# Interface substitutions in a minibinder against V-type ATP synthase subunit F

The starting design is a helical minibinder of 92 residues that lays its second and third helices against V-type ATP synthase subunit F from a Thermoplasmata archaeon. All structures and effects described here are computed predictions, and real binding may differ.

Target sequence: MKIGCIGSEDMVTIMRLAGAAYCEVAGEGKNLEKQFDEMVEKVDLVVIEERYAEKIKDKILYFRLIHDKPVIVEVPGREEIEKEDTIRKIIIRAIGVDMGD

Starting binder sequence: SIREKKKKKVKKKVDEFEKYFKENPDKPPSEEVKIKYKIYLHKESIFNLVDLLEKLEKVLKKDPNGEKFLKAVQDEIKFLMKKIKILEEKLQ

Folding the sequences together gives this model.
Amino acid sequence: MKIGCIGSEDMVTIMRLAGAAYCEVAGEGKNLEKQFDEMVEKVDLVVIEERYAEKIKDKILYFRLIHDKPVIVEVPGREEIEKEDTIRKIIIRAIGVDMGD
Amino acid sequence: SIREKKKKKVKKKVDEFEKYFKENPDKPPSEEVKIKYKIYLHKESIFNLVDLLEKLEKVLKKDPNGEKFLKAVQDEIKFLMKKIKILEEKLQ
């Protein structure tokens, strides 16, 4: 099973540890499109970070309509997840203290 | 393992379909054959995603951000299972 990844450096690090052989730090514009086009020829599945998938969303949509493989999984970025969880934890704790006993 | 045996059987079916298509380029497949092929392709993809999920669970163990990452992979598995059910209904 051949795994590809397109994303930030942090995402690439995670995917390399998970055994992805074809990892690319996401480029911009036509370079990102080229990375995607080349990767889908080499792998059984592609993990792509949502922020970059959004930049080529029409290409991904068209690809999924025509091709049944590779599978393309869009995942959230670590920065986005980390910030949301931290803020949520702070709000929950503040609400608990204000409710008091 | 039982899963690895099932994965190999599915891959063998996919390879048989693709060999037939390559050997018969002037014979377009029937709608039934196309649907069966797609079902096996989706089954193969699900096995690949389960393997990825197991690897990611090990890498993301105790990572507080890992649950959303794992959920994205799980949601794709569920989506493919739904596609298989729809395709199986078309064969009825």

Along binder helix 2, Lys38, Leu41 and His42 meet the target loop carrying Asp68 and Lys69. Binder Leu49 and Leu52 rest on the target's strands, and Lys55, Leu56, Val59 and Leu60 follow the target helix bearing Ile14, Leu17 and Ala18. In the next binder loop, Asp63 pairs with target Arg78. Helix 3 then sets Phe69, Ala72 and Glu76 along the target strand containing Val71, Val73 and Val75.

Each design carries one binder substitution and is compared with the incumbent, the best design so far, from which it is made.

## The methionine patch and flanking charges

Phe69→Ile replaces a helix 3 ring that lies against target Met11, Met15 and Val75. The substitution is of interest because it is predicted to improve binding. Ile69 touches target Met11 and Val75 but not Met15, which suggests that a compact, branched side chain fits this nonpolar patch better despite its shorter reach. This design becomes the incumbent.

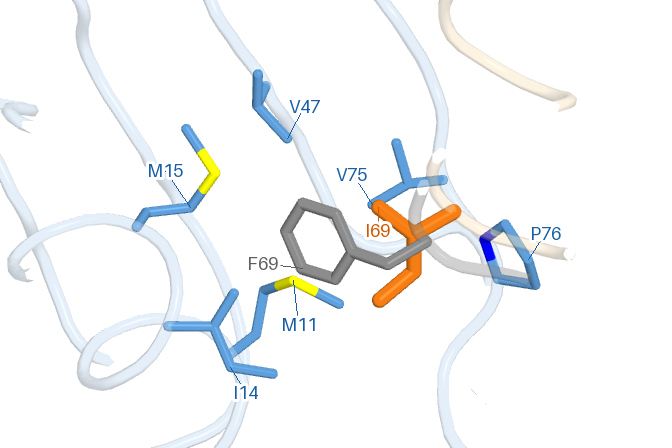
Phe69→Ile near target Met11, Met15 and Val75, with the old side chain in gray, the new one in orange and target residues in blue. Each close-up shows one of several predicted models, with close polar atoms joined by dashes; only those that persist from model to model count as bonds in the text.

His42→Arg alters a helix 2 residue that only grazes target Asp68. Upon substitution, the complex is expected to form about as readily. Arg42 makes a salt bridge with that aspartate, but the cost of ordering and desolvating a long side chain may offset the attraction. His42 stays.

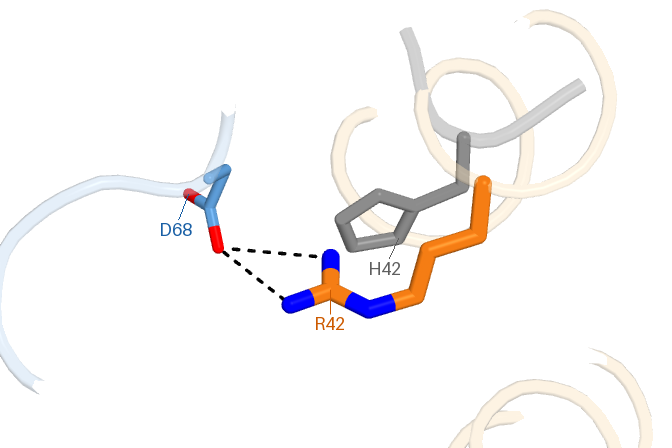
His42→Arg beside target Asp68.

Asp63→Asn removes the charge from the loop residue that pairs with target Arg78. Bearing this substitution, the binder has essentially unchanged predicted affinity. Asn63 loses the salt bridge and just brushes target Ile14, so the ion pair appears to contribute little. The incumbent stands.

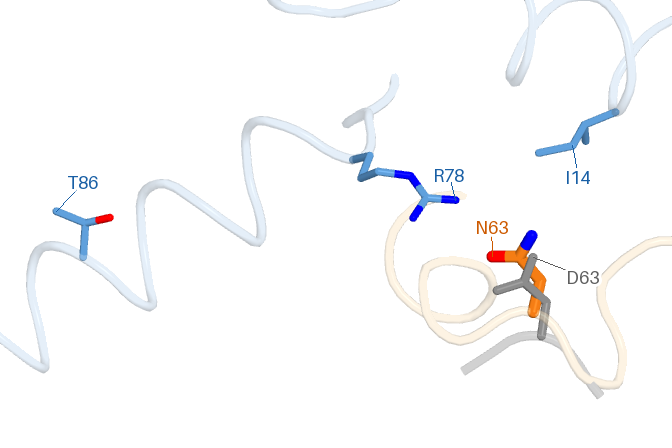
Asp63→Asn with target Ile14, Arg78 and Thr86.

## The target's strands

Leu49→Met changes a helix 2 residue seated on target Leu45 and Val71. Once methionine is introduced, the modelled interaction weakens greatly. Met49 keeps only target Leu45, and the binder shifts, bringing its Lys6, Phe47 and Leu52 to target Asp101, Met99 and Ile3, respectively. Both side chains are nonpolar, so leucine's branched shape is probably what matters, and it is retained.

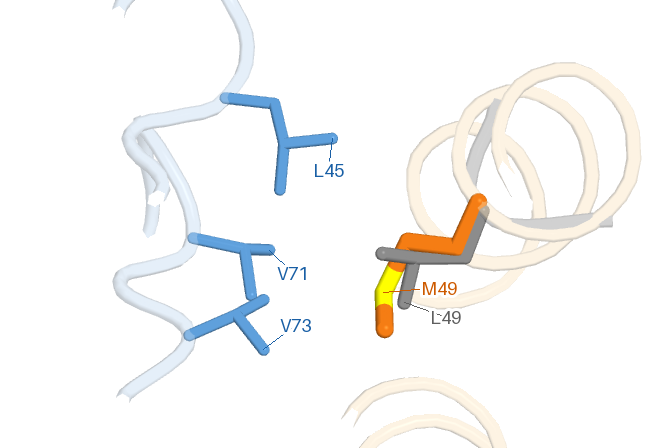
Leu49→Met with target Leu45, Val71 and Val73, the incumbent superposed on the variant's pose.

Glu76→Leu puts a nonpolar side chain where helix 3 meets target Val71 and Val73. What this does to predicted binding is weaken it severely. No reliable pose emerges, leaving the new contacts unknown. Leucine might seem the natural partner for valines, but glutamate may offer them its methylene groups while keeping a polar tip toward solvent. Glu76 is kept.

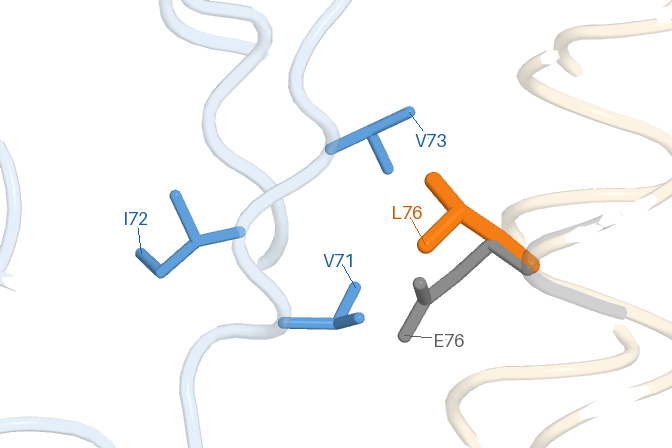
Glu76→Leu with target Val71, Ile72 and Val73, the variant superposed on the incumbent's pose.

## The rim near target Arg78 and Met1

Asp63→Pro again replaces the loop partner of target Arg78. The computed outcome is a strongly destabilized complex. Pro63 finds no lasting contact, and the binder moves so that its Lys68 meets target Pro76 and Glu79. Because asparagine gives up the same salt bridge harmlessly, proline's constraint on the backbone is the likelier cause. The design is set aside.

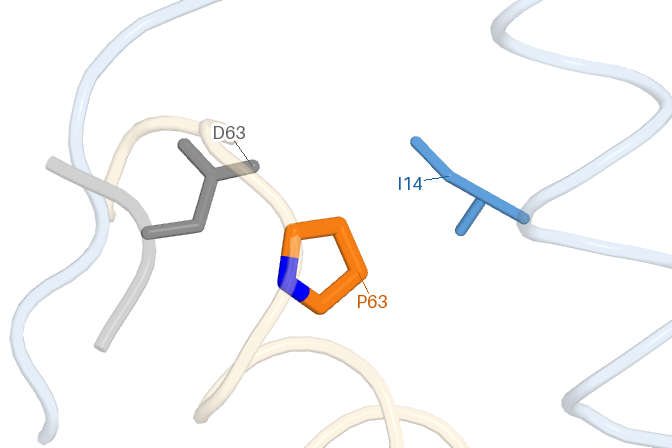
Asp63→Pro near target Ile14, the incumbent superposed on the variant's pose.

Asn48→Phe enlarges a helix 2 residue that touches target Met1. It merits attention because it is predicted to impair binding. Phe48 keeps that contact and also reaches target Asp44, where a nonpolar ring may hinder solvation of the carboxylate. Asn48 remains.

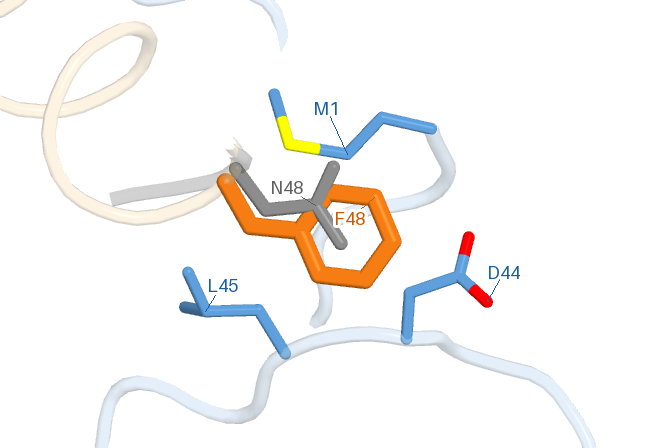
Asn48→Phe with target Met1, Asp44 and Leu45.

Asn65→Asp adds a negative charge to a helix 3 residue lying against target Arg78. Upon this change, the modelled complex forms about as readily as before. Asp65 touches the arginine without forming a salt bridge, which may be why the charge brings no benefit. It is not adopted.

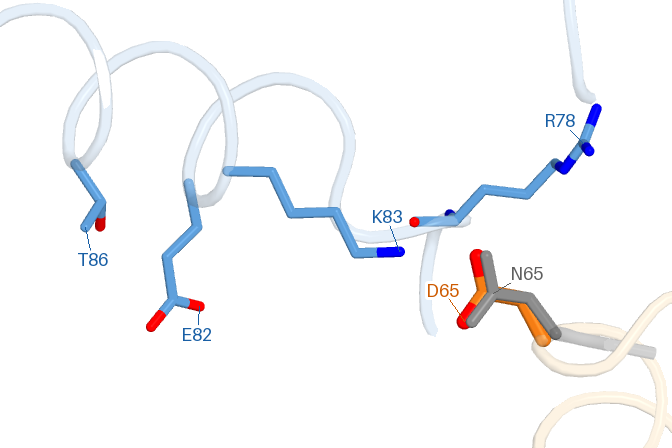
Asn65→Asp with target Arg78, Glu82, Lys83 and Thr86.

## From the methionine patch to the target's Asp68 loop

Ile69→Leu exchanges the helix 3 residue on target Met11 and Val75 for its isomer. With leucine here, the binder is expected to bind less strongly. Leu69 keeps both contacts and adds target Met15, but the pose changes. Binder Leu49 leaves target Leu45 and the salt bridge to target Arg78 breaks, while contacts appear at target Ile87 and Ile95. Branching close to the backbone may seat the helix better, and Ile69 is retained.

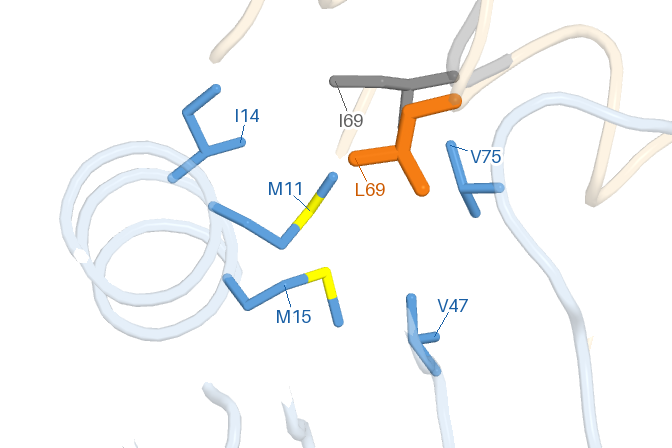
Ile69→Leu with target Met11, Met15 and Val75, the incumbent superposed on the variant's pose.

Lys38→Tyr replaces a helix 2 lysine resting against target Asp68. Once tyrosine is in place, the predicted interaction weakens sharply. Tyr38 touches the same aspartate, so contacts alone do not explain the loss, although a bulky neutral ring plausibly suits an acidic neighbour less than a flexible cation does. Lys38 stays.

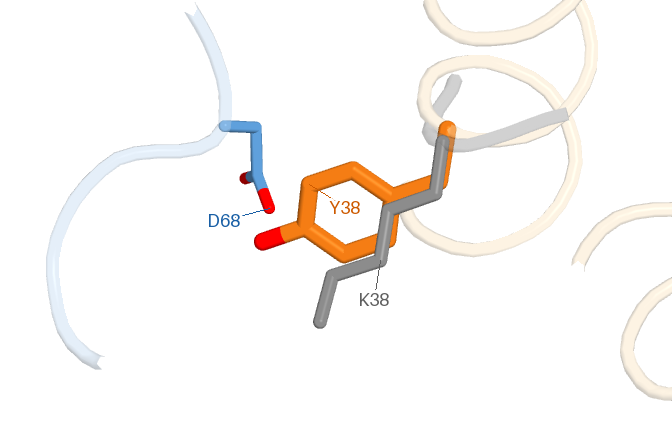
Lys38→Tyr beside target Asp68.

Leu41→Val shortens a residue one turn along helix 2, also in contact with target Asp68. Its effect on computed binding is to strengthen it. Val41 touches both Asp68 and Lys69 of the target, and binder Lys38 now forms a salt bridge with that aspartate. The smaller side chain may let the target loop settle closer. This design, carrying Val41 and Ile69, becomes the incumbent.

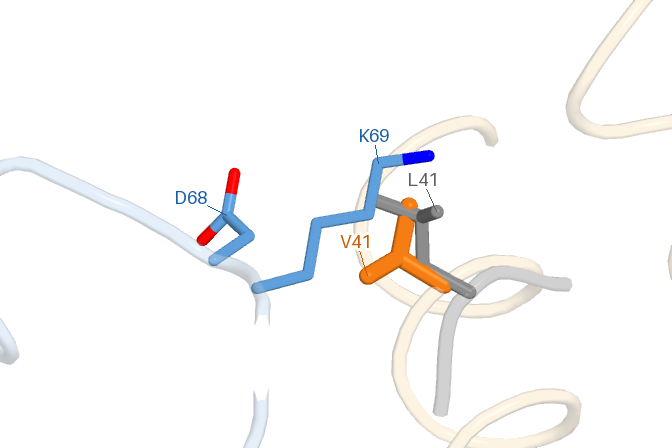
Leu41→Val with target Asp68 and Lys69.

## The middle of binder helix 2

Leu49→Arg places a charge at the position covering target Leu45 and Val71. The predicted result is a far less stable complex, and the binder can no longer be placed with confidence. Burying a charge on this nonpolar surface is probably costly and, as with methionine, leucine's shape is lost. Leu49 is kept.

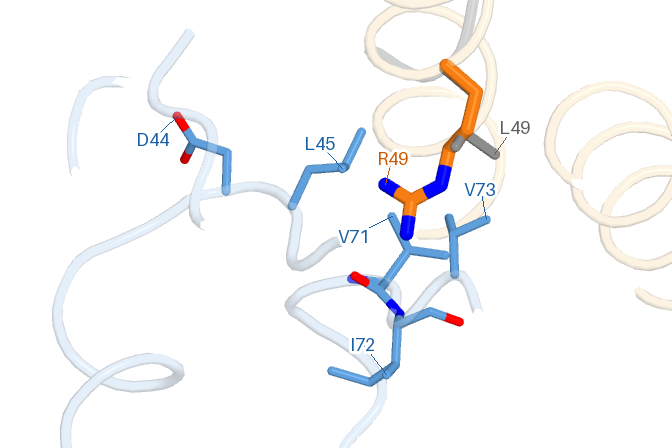
Leu49→Arg with target Leu45, Val71 and Val73, the variant superposed on the incumbent's pose.

Lys55→Arg conserves the charge of a residue lying on target Ala18. It is informative in that predicted binding hardly moves. Arg55 keeps that contact, reaches target Ile3 and hydrogen bonds to the backbone of target Ala18, while binder Ile69 picks up target Met11. These additions apparently yield little net energy, and the incumbent stands.

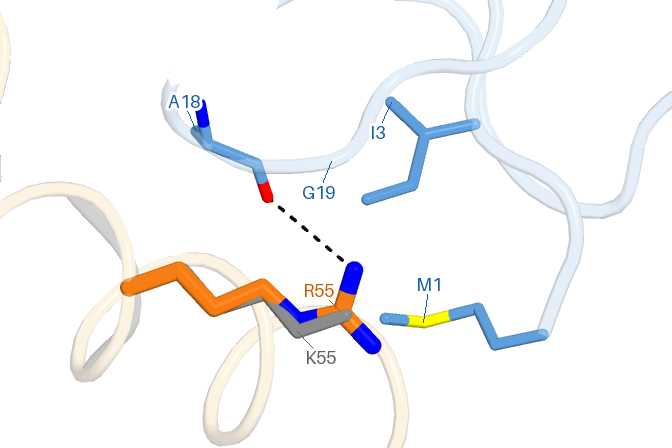
Lys55→Arg with target Met1, Ile3, Ala18 and Gly19.

## Binder helix 3 and the interface margins

Asp75→Glu lengthens a helix 3 residue with no persistent target contact. Upon substitution, the complex is predicted to form about as readily. Glu75 also stays clear of the target, presumably facing solvent, and is not carried forward.

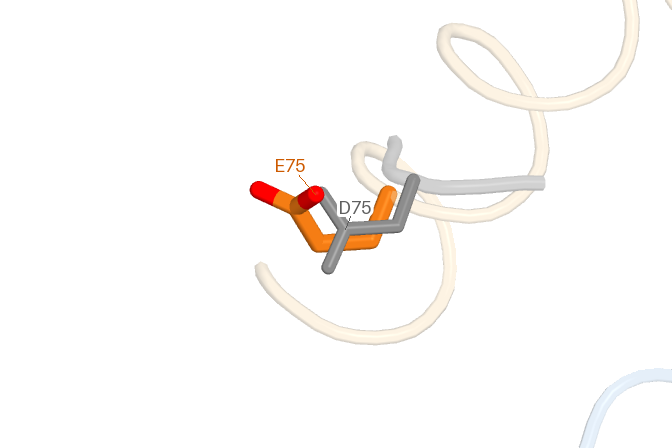
Asp75→Glu, with no target residue near enough to draw.

Lys78→Ser trims another helix 3 residue that lacks a steady partner on the target. Bearing serine, the binder is modelled to bind with similar strength. Ser78 finds no partner either, and although binder Ile69 gains contact with target Met11, that seems to matter little. Lys78 remains.

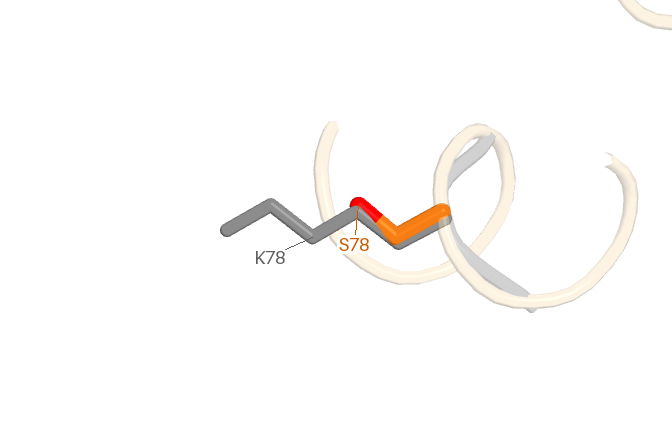
Lys78→Ser, with only the binder in view.

Asp26→Gly removes the side chain of a loop residue that does not consistently meet the target. Once glycine is introduced, the computed interaction persists much as it was. Gly26 is likewise unengaged, so any added flexibility probably spares the interface. The incumbent is unchanged.

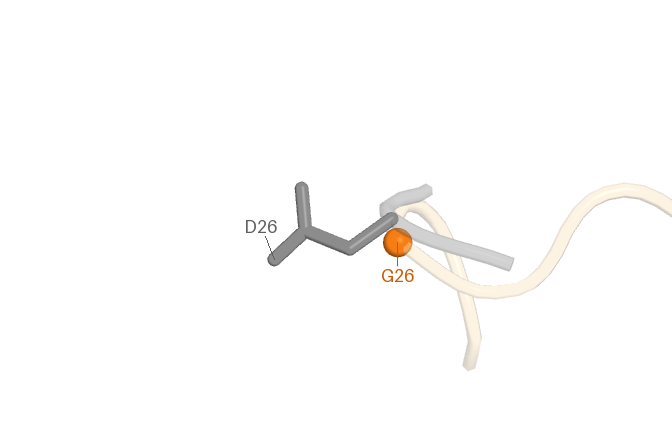
Asp26→Gly, with no target residue in range.

Ala72→Lys extends a small helix 3 residue that sits on target Val75. Its expected effect is to leave binding about as it is. Lys72 keeps that contact, reaches target Pro76 and forms a salt bridge with target Glu50. There appears to be room for a long side chain, but the ion pair may only repay its desolvation. Ala72 stays.

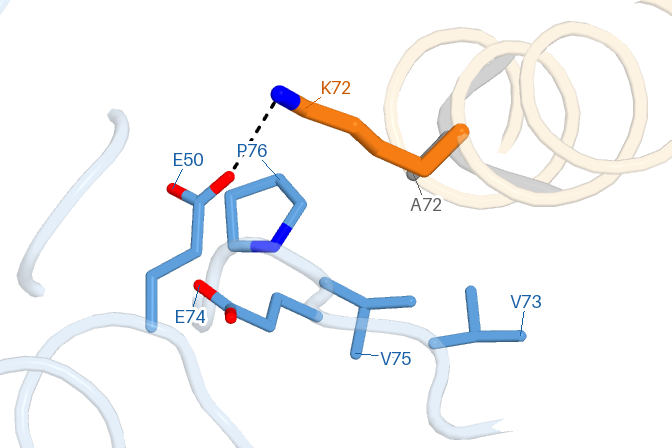
Ala72→Lys with target Glu50, Val75 and Pro76.

Leu80→Glu puts a charge on a helix 3 residue that skims target Val71. The outcome is a complex of similar predicted stability. Glu80 touches that valine just as lightly, so its charge can probably remain hydrated. The substitution is not kept.

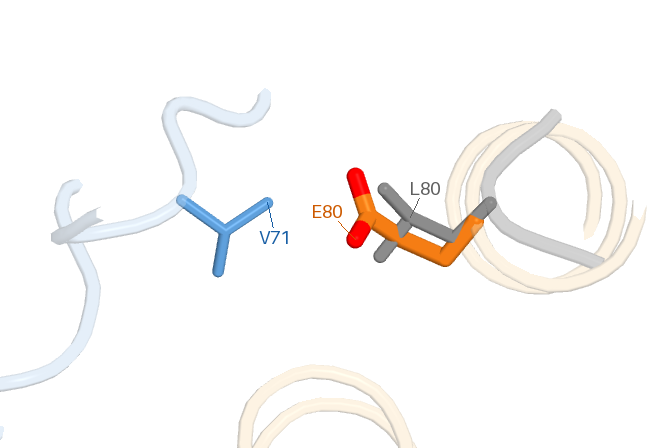
Leu80→Glu beside target Val71.

Val50→Leu enlarges a helix 2 residue without a stable target contact. It is worth noting because modelled binding is about the same. Leu50 does not engage the target either. The salt bridge from binder Asp63 to target Arg78 disappears, again suggesting that it is dispensable. Val50 is retained.

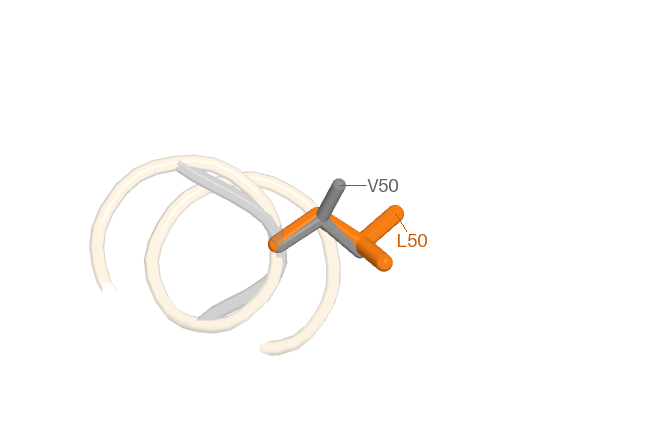
Val50→Leu, with no target residue close enough to show.

## The complete interface

The best design overall carries Leu41→Val and Phe69→Ile. It is predicted to bind better than the starting design, and its interface is modelled with confidence.

Final binder sequence: SIREKKKKKVKKKVDEFEKYFKENPDKPPSEEVKIKYKIYVHKESIFNLVDLLEKLEKVLKKDPNGEKILKAVQDEIKFLMKKIKILEEKLQ

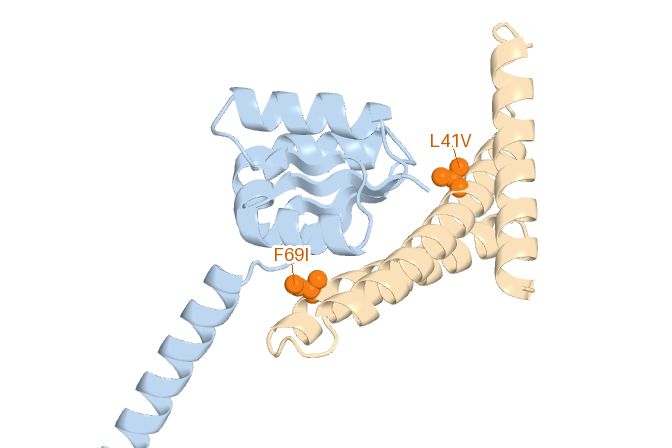
The final complex, with the target in pale blue, the binder in pale orange and the substituted Val41 and Ile69 side chains as orange spheres.

The predictions favor a binder that covers the target's nonpolar strands and adjoining helix with closely fitting side chains. Binder position 49 calls for leucine over target Leu45 and Val71, with methionine and arginine both far poorer. Position 69, against target Val75, does better with isoleucine than with phenylalanine or leucine. Position 76 strongly prefers glutamate to leucine despite its valine neighbours. Binder Leu52, Leu56, Val59 and Leu60 extend the nonpolar face, although no substitution tests them.

At the target's Asp68 and Lys69, the favored arrangement is a compact valine at binder position 41 beside a lysine at 38. The final model also pairs binder Glu18 with target Lys69.

The predictions argue against tyrosine at binder position 38, phenylalanine at 48 and proline at 63. Extra salt bridges or hydrogen bonds from positions 42, 55 and 72 bring no clear gain in expected affinity, nor do changes away from the contact surface. The predicted gains come from smaller, β-branched side chains at two positions that already touch the target.